Interviewer: What is the target, and where does the binder sit?

Designer: It is a PqqD family protein from Alphaproteobacteria, possibly a single domain of it. The site spans a helical patch, the edge of a sheet and the neighbouring strands and loops. All structures and outcomes here are model predictions rather than experimental measurements.

Interviewer: The target sequence is: MRGYTMDRFDPATLIASDPEVVGCTLGDGSALLNLRTNIYYSLNEVGSFVWNAVGEPVPFAHLVERVCTQFGAPAEVVESDLTHLVRKLDAAGLVQCTLQ

The starting minibinder, 82 residues long, is: MSLRDLRRRLANAVQPVKLELETPENIEAYRELREAMARLMAARRSGKVSPAEVRRIKARAQRKWAKFIEALGLEEELRRKQ

Predicted structure:
């Protein structure tokens, strides 16, 4: 039932970069190395913005708001897209998601 | 940027990259990077290194990562995948 459930994050869920991931900014984007998996990732401009925003733990609702403000976009669209992105980052072991 | 562009960039925000990091030209610099990363992992997992020292070790590892990517020209290659 995953496609039919509320697979959105609780607004208070803390999203934070995983401490065993190292990264650097390159131009408008970023390059990440996951030390546990030895898998390398590239981030585009928007991905890099999100990555930098989670350098300290941030509530998911705050992350949505920051993306909306930065790129001038409607909250419901950003919330949906950002849910998908954060789940990809979590599945890749790049972030930690903690419900308070 | 337009909403359509933002949505596309969010959908493609993260991509795994297959890189050849061990080359004759890079092998020593790569070994130094891996050593710095191994030290960070050890410090974090030991539980006996202060948070401040862990942050310093991580900062060094990040600097070696950035210099390694820059020196290899991987910056341009990674940009092409955005």
């Amino acid at each position: 039932m995953r496609g039919y459930t509320m697979d959105r994050f609780d607004p208070a869920t803390l999203i934070a970069s995983d401490p065993e991931v190292v990264g650097c900014t390159l131009g408008d984007g970023s390059a990440l190395l996951n030390l546990r998996t030895n898998i390398y990732y590239s981030l585009n401009e928007v991905g890099s913005f999100v990555w930098n925003a989670v350098g300290e733990p941030v509530p998911f609702a705050h992350l949505v708001e920051r993306v909306c403000t930065q790129f001038g976009a409607p909250a419901e669209v950003v919330e949906s897209d950002l849910t998908h992105l954060v789940r990809k980052l979590d599945a890749a072991g790049l972030v930690q998601c903690t419900l308070q | 940027m337009s909403l359509r562009d933002l949505r596309r960039r969010l959908a493609n925000a993260v991509q795994p990259v297959k890189l050849e990091l061990e080359t004759p030209e890079n092998i020593e610099a790569y070994r130094e990077l891996r050593e710095a990363m191994a030290r960070l992992m050890a410090a974090r997992r030991s539980g006996k290194v202060s948070p401040a020292e862990v942050r310093r070790i991580k900062a060094r590892a990040q600097r070696k990562w950035a210099k390694f990517i820059e020196a290899l020209g991987l910056e341009e290659e990674l940009r092409r995948k955005q």

How do they meet?

Designer: The binder's first helix lies against target V46 and F71, with salt bridges to E45 and D81. Its strand pairs with target Y40 and S42, while its later helices cover target V22, C24, L26 and L35.

Interviewer: The first round changes the binder from M to E at position 37. What happens?

Designer: The modelled interface is about the same, so the starting design remains the current lead. In the second helix, methionine touches target V22 and L35. Glutamate keeps only L35, at no evident cost.

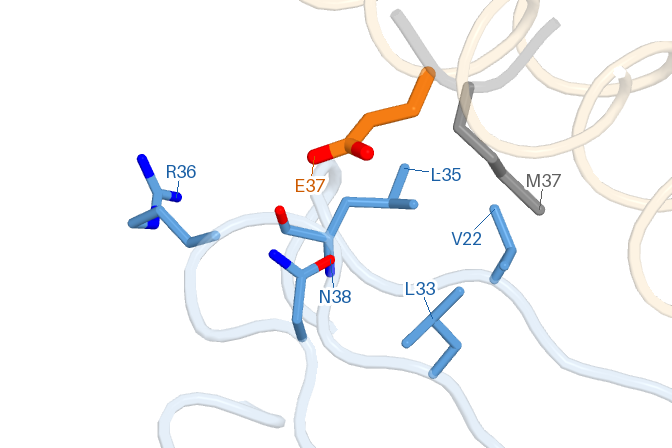
Binder M (gray) to E (orange) at position 37, with target V22, L33, L35, R36 and N38 in blue. Only one of the repeated predictions is pictured each time, with dashes for its possible hydrogen bonds; the text goes by what most predictions agree on, which may be fewer bonds.

Interviewer: What about L to A at position 3?

Designer: There is little change, and leucine stays. Alanine gives up this first-helix contact with target P74, while binder R7 and Q62 gain contacts that may compensate.

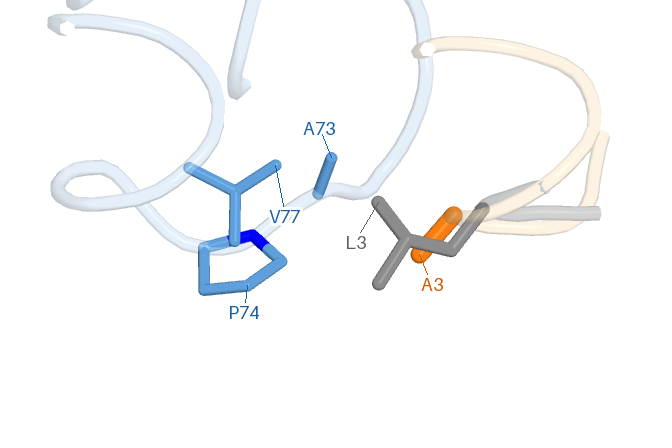
L to A at position 3, with target A73, P74 and V77.

Interviewer: And A to S at position 66?

Designer: The modelled interface holds level. Alanine in the third helix rests against target C24, which the more polar serine only grazes. The fourth helix also sheds contacts with target L26 and S42. Alanine is kept.

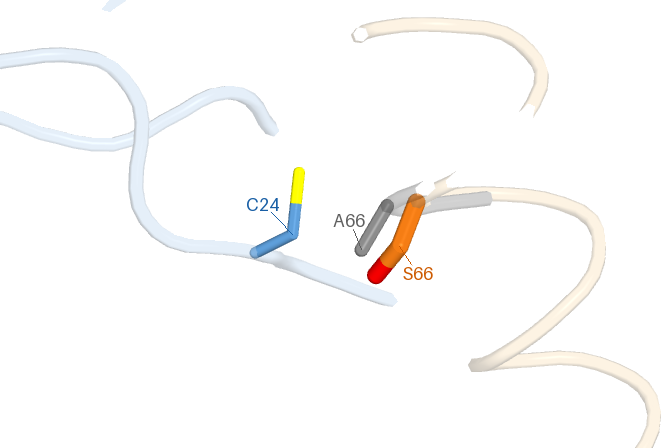
A to S at position 66, beside target C24.

Interviewer: How does A to W at position 66 compare?

Designer: It ties with the current lead and is set aside. The large ring reaches target L26 as well as C24, but contacts elsewhere are both gained and lost.

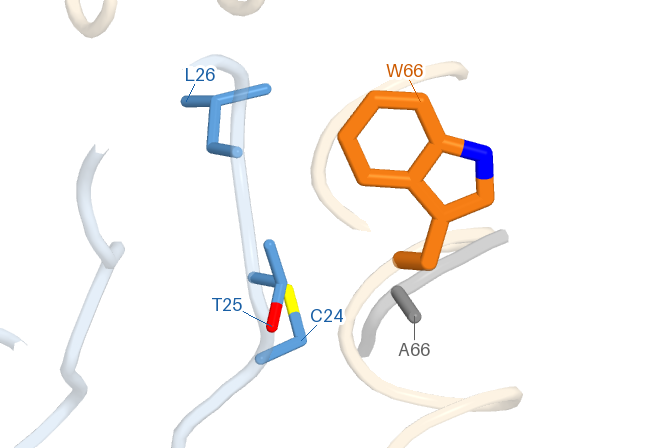
A to W at position 66, with target C24, T25 and L26.

Interviewer: This round pairs V to I at position 17 with I to M at position 69. The result?

Designer: No real difference, so neither carries forward. Binder I17 preserves the backbone hydrogen bond to target Y40 and the surrounding packing, as suits another branched, strand-friendly residue. In the third helix, M69 trades target L26 for C24 and A31.

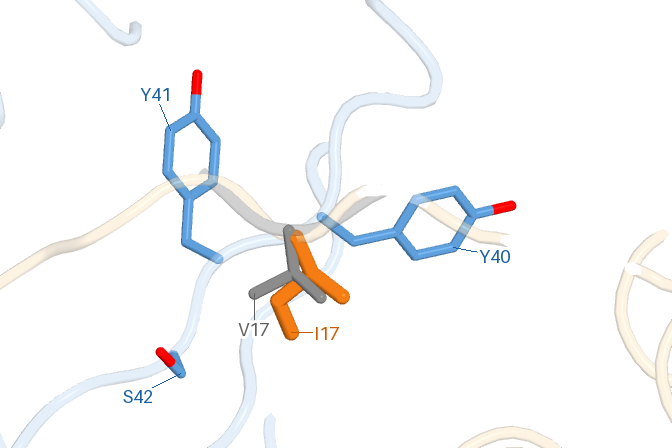
V to I at position 17, with target Y40, Y41 and S42.

Interviewer: What does M to H at position 37 do?

Designer: The modelled interface improves, making this the current lead. Histidine keeps methionine's contact with target L35, packs against E20 instead of V22, and hydrogen-bonds to E20 and the P19 backbone. Its ring can donate hydrogen bonds, unlike methionine or charged glutamate, which may explain its advantage beside this acidic loop. Binder L33 now covers target V22.

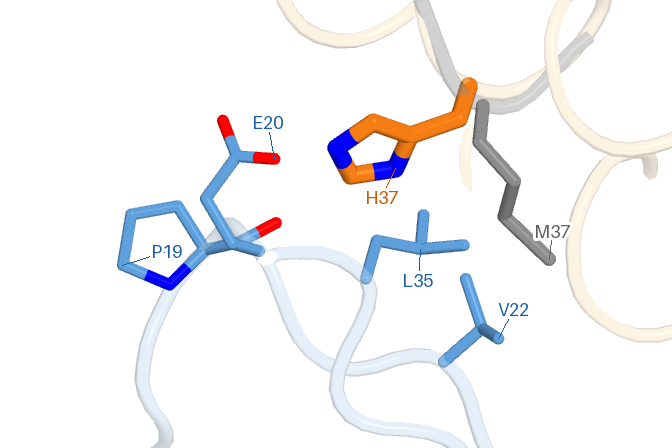
M to H at position 37, with the old binder overlaid on the new pose, near target P19, E20, V22 and L35.

Interviewer: And A to K at position 66?

Designer: The modelled interface is essentially unchanged. In the current lead, alanine only brushes target C24. Lysine's longer chain makes fuller contact, but brings no clear benefit and is dropped.

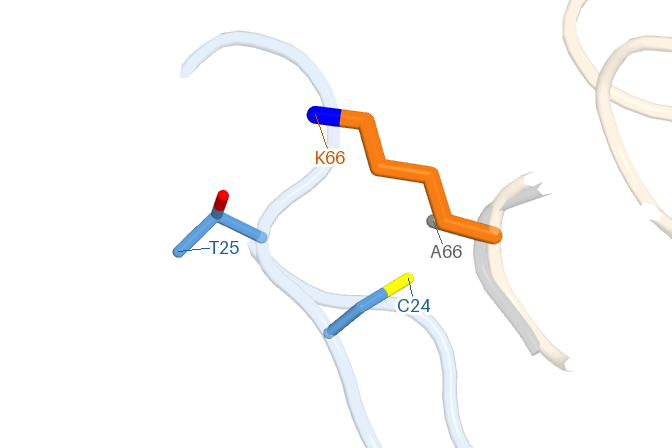
A to K at position 66, with target C24 and T25.

Interviewer: What comes of Q to K at position 15 with H to M at position 37?

Designer: The modelled interface deteriorates, and the current lead stands. Binder K15 retains the backbone pairing with target S42. Methionine lies against target L33 and L35 but loses histidine's hydrogen bonds to P19 and E20. Given the earlier round with histidine alone, that loss is the likely cause, though lysine could contribute.

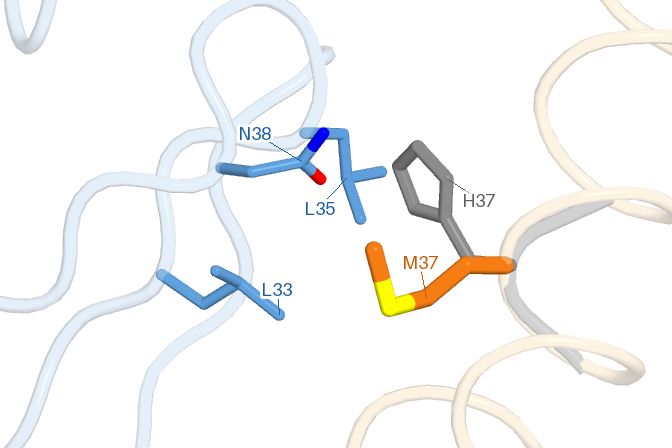
H to M at position 37, with the old binder overlaid on the new pose, near target L33, L35 and N38.

Interviewer: How about R to F at position 34?

Designer: With this substitution the modelled interface deteriorates, so arginine stays. From the second helix, arginine packs against target L35 and hydrogen-bonds to its backbone. Phenylalanine's ring cannot make that bond and hardly reaches L35, which plausibly explains the decline, along with contacts lost elsewhere to target V22, L26 and S42.

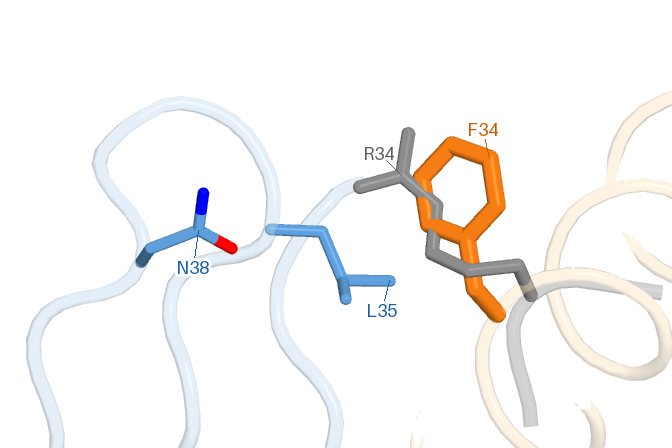
R to F at position 34, with target L35 and N38.

Interviewer: And Q to S at position 15?

Designer: It makes no appreciable difference, and glutamine remains. Both residues pair with target S42 through the backbone, so the side chain probably matters little.

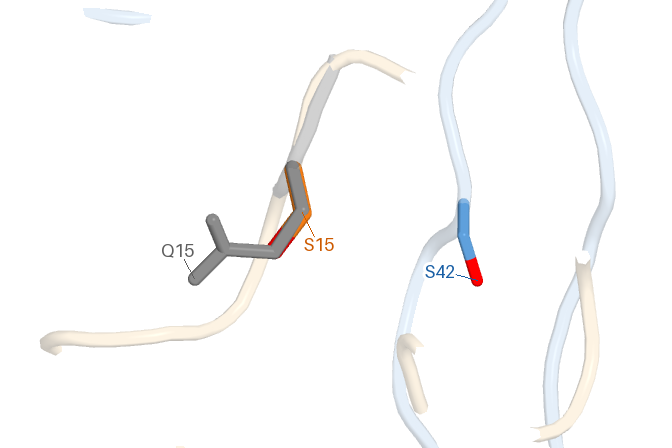
Q to S at position 15, beside target S42.

Interviewer: What follows from V to I at position 14?

Designer: The modelled interface stays much as it is, and valine is retained. This strand residue nestles among target Y41, L43, K88 and L89. Isoleucine keeps only Y41 and L43, so its extra carbon buys no wider contact.

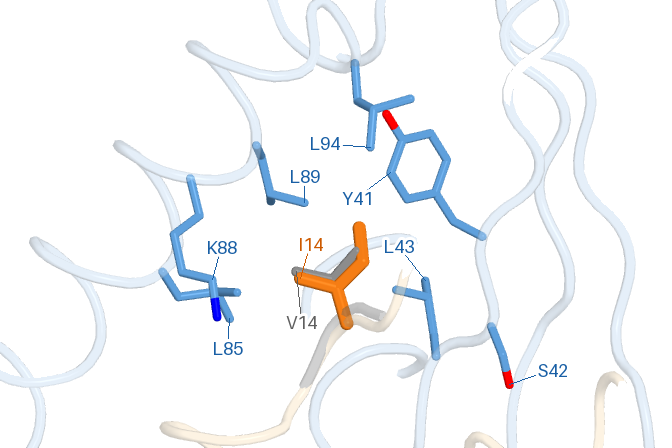
V to I at position 14, with target Y41, S42, L43, L85, K88, L89 and L94.

Interviewer: What about A to G at position 66?

Designer: The round is neutral, leaving alanine in place. Both residues merely skim target C24, and binder R79 loses touch with target L26 without a clear penalty.

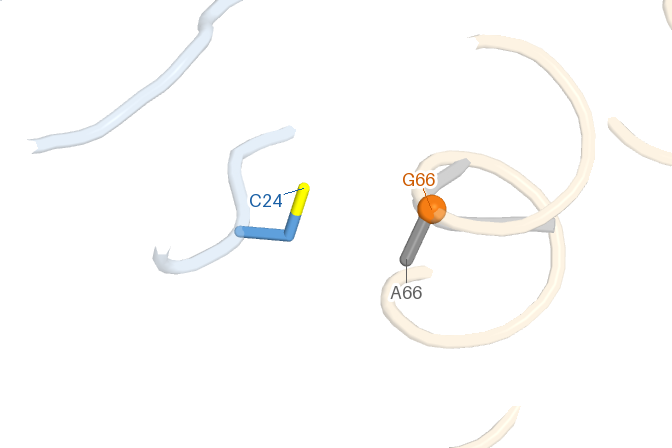
A to G at position 66, beside target C24.

Interviewer: How do L to M at position 6 and R to L at position 79 fare together?

Designer: They match the current lead, and neither is adopted. In the first helix, methionine keeps target F71 but loses V46. In the fourth, leucine meets target L26 as arginine does, suggesting that this contact needs no charge.

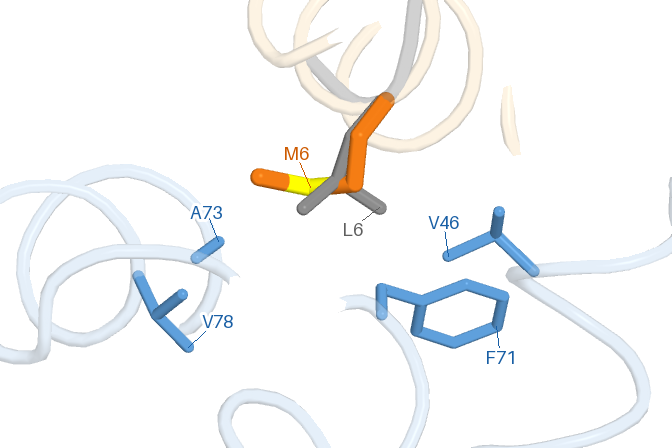
L to M at position 6, with target V46, F71, A73 and V78.

Interviewer: And A to L at position 11?

Designer: The modelled interface holds steady, so alanine stays. This first-helix position hydrogen-bonds to target K88 through its own backbone, which either residue can offer.

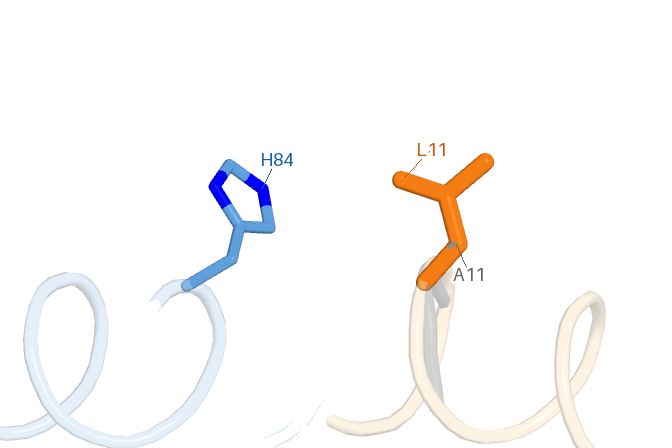
A to L at position 11, beside target H84.

Interviewer: This round combines L to A at position 19 with W to L at position 65. What happens?

Designer: The modelled interface improves greatly, and both enter the current lead. In a binder loop, A19 still touches target Y40. In the third helix, L65 keeps target V22, G23, C24 and L33, but gives up tryptophan's contacts with A31, L32 and Y40, including a hydrogen bond to the A31 backbone. Meanwhile binder F68, L72 and L78 gain packing against target L33, Y40 and S42, respectively, although binder R34 loses its hydrogen bond. Less bulk may let the helices settle more snugly, but neither substitution can be credited alone.

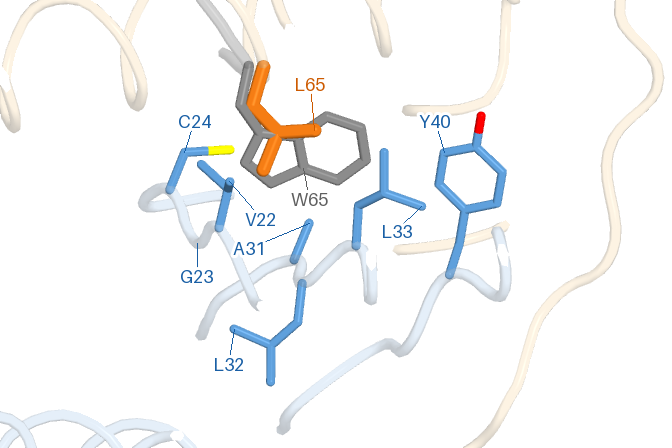
W to L at position 65, with target V22, G23, C24, A31, L32, L33 and Y40.

Interviewer: What does F to L at position 68 do?

Designer: Here the modelled interface improves, and leucine joins the current lead. Phenylalanine in the third helix touches target L33 and Y40, whereas leucine keeps only Y40. Elsewhere, binder Y30 packs against target N38, binder L65 reaches target L32, and binder R34 regains its bond to the target L35 backbone, while binder A66 leaves target C24. The smaller side chain may help its neighbours fit.

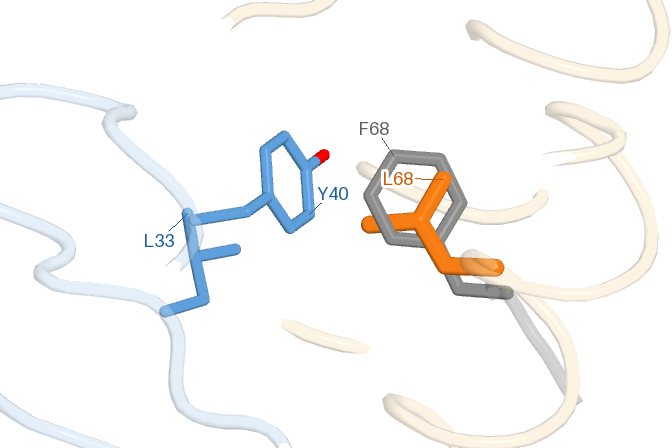
F to L at position 68, with target L33 and Y40.

Interviewer: Which design ranks best overall?

Designer: The one carrying L to A at position 19, M to H at position 37, W to L at position 65 and F to L at position 68. Its modelled interface improves greatly on the start and is predicted with confidence.

Its sequence is: MSLRDLRRRLANAVQPVKAELETPENIEAYRELREAHARLMAARRSGKVSPAEVRRIKARAQRKLAKLIEALGLEEELRRKQ

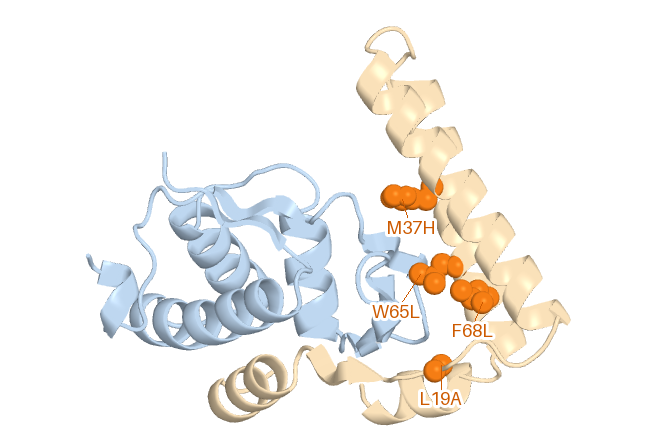
The whole final complex, with the target pale blue, the binder pale orange and side chains that differ from the start as orange spheres.

Interviewer: So what does this target want from a binder?

Designer: The predictions favor a binder whose A13, Q15 and V17 pair backbone to backbone with target N44, S42 and Y40, with a branched hydrophobic residue at position 14. In the first helix, binder L6 and L10 cover target V46, while binder R7 and R9 form salt bridges to target D81 and E45, though no round tests those arginines.

In the second helix, they favor side chains that both pack and donate hydrogen bonds: binder H37 by target P19 and E20, and binder R34 by target L35. Around target V22, C24, L33 and Y40, they favor moderate hydrophobic bulk, with leucines at binder positions 65 and 68 accompanied by alanine at 19.

They disfavor phenylalanine at binder positions 34 and 68, methionine or glutamate in place of H37, and W65 combined with L19. Enlarging positions 11, 14 or 66 brings no predicted gain.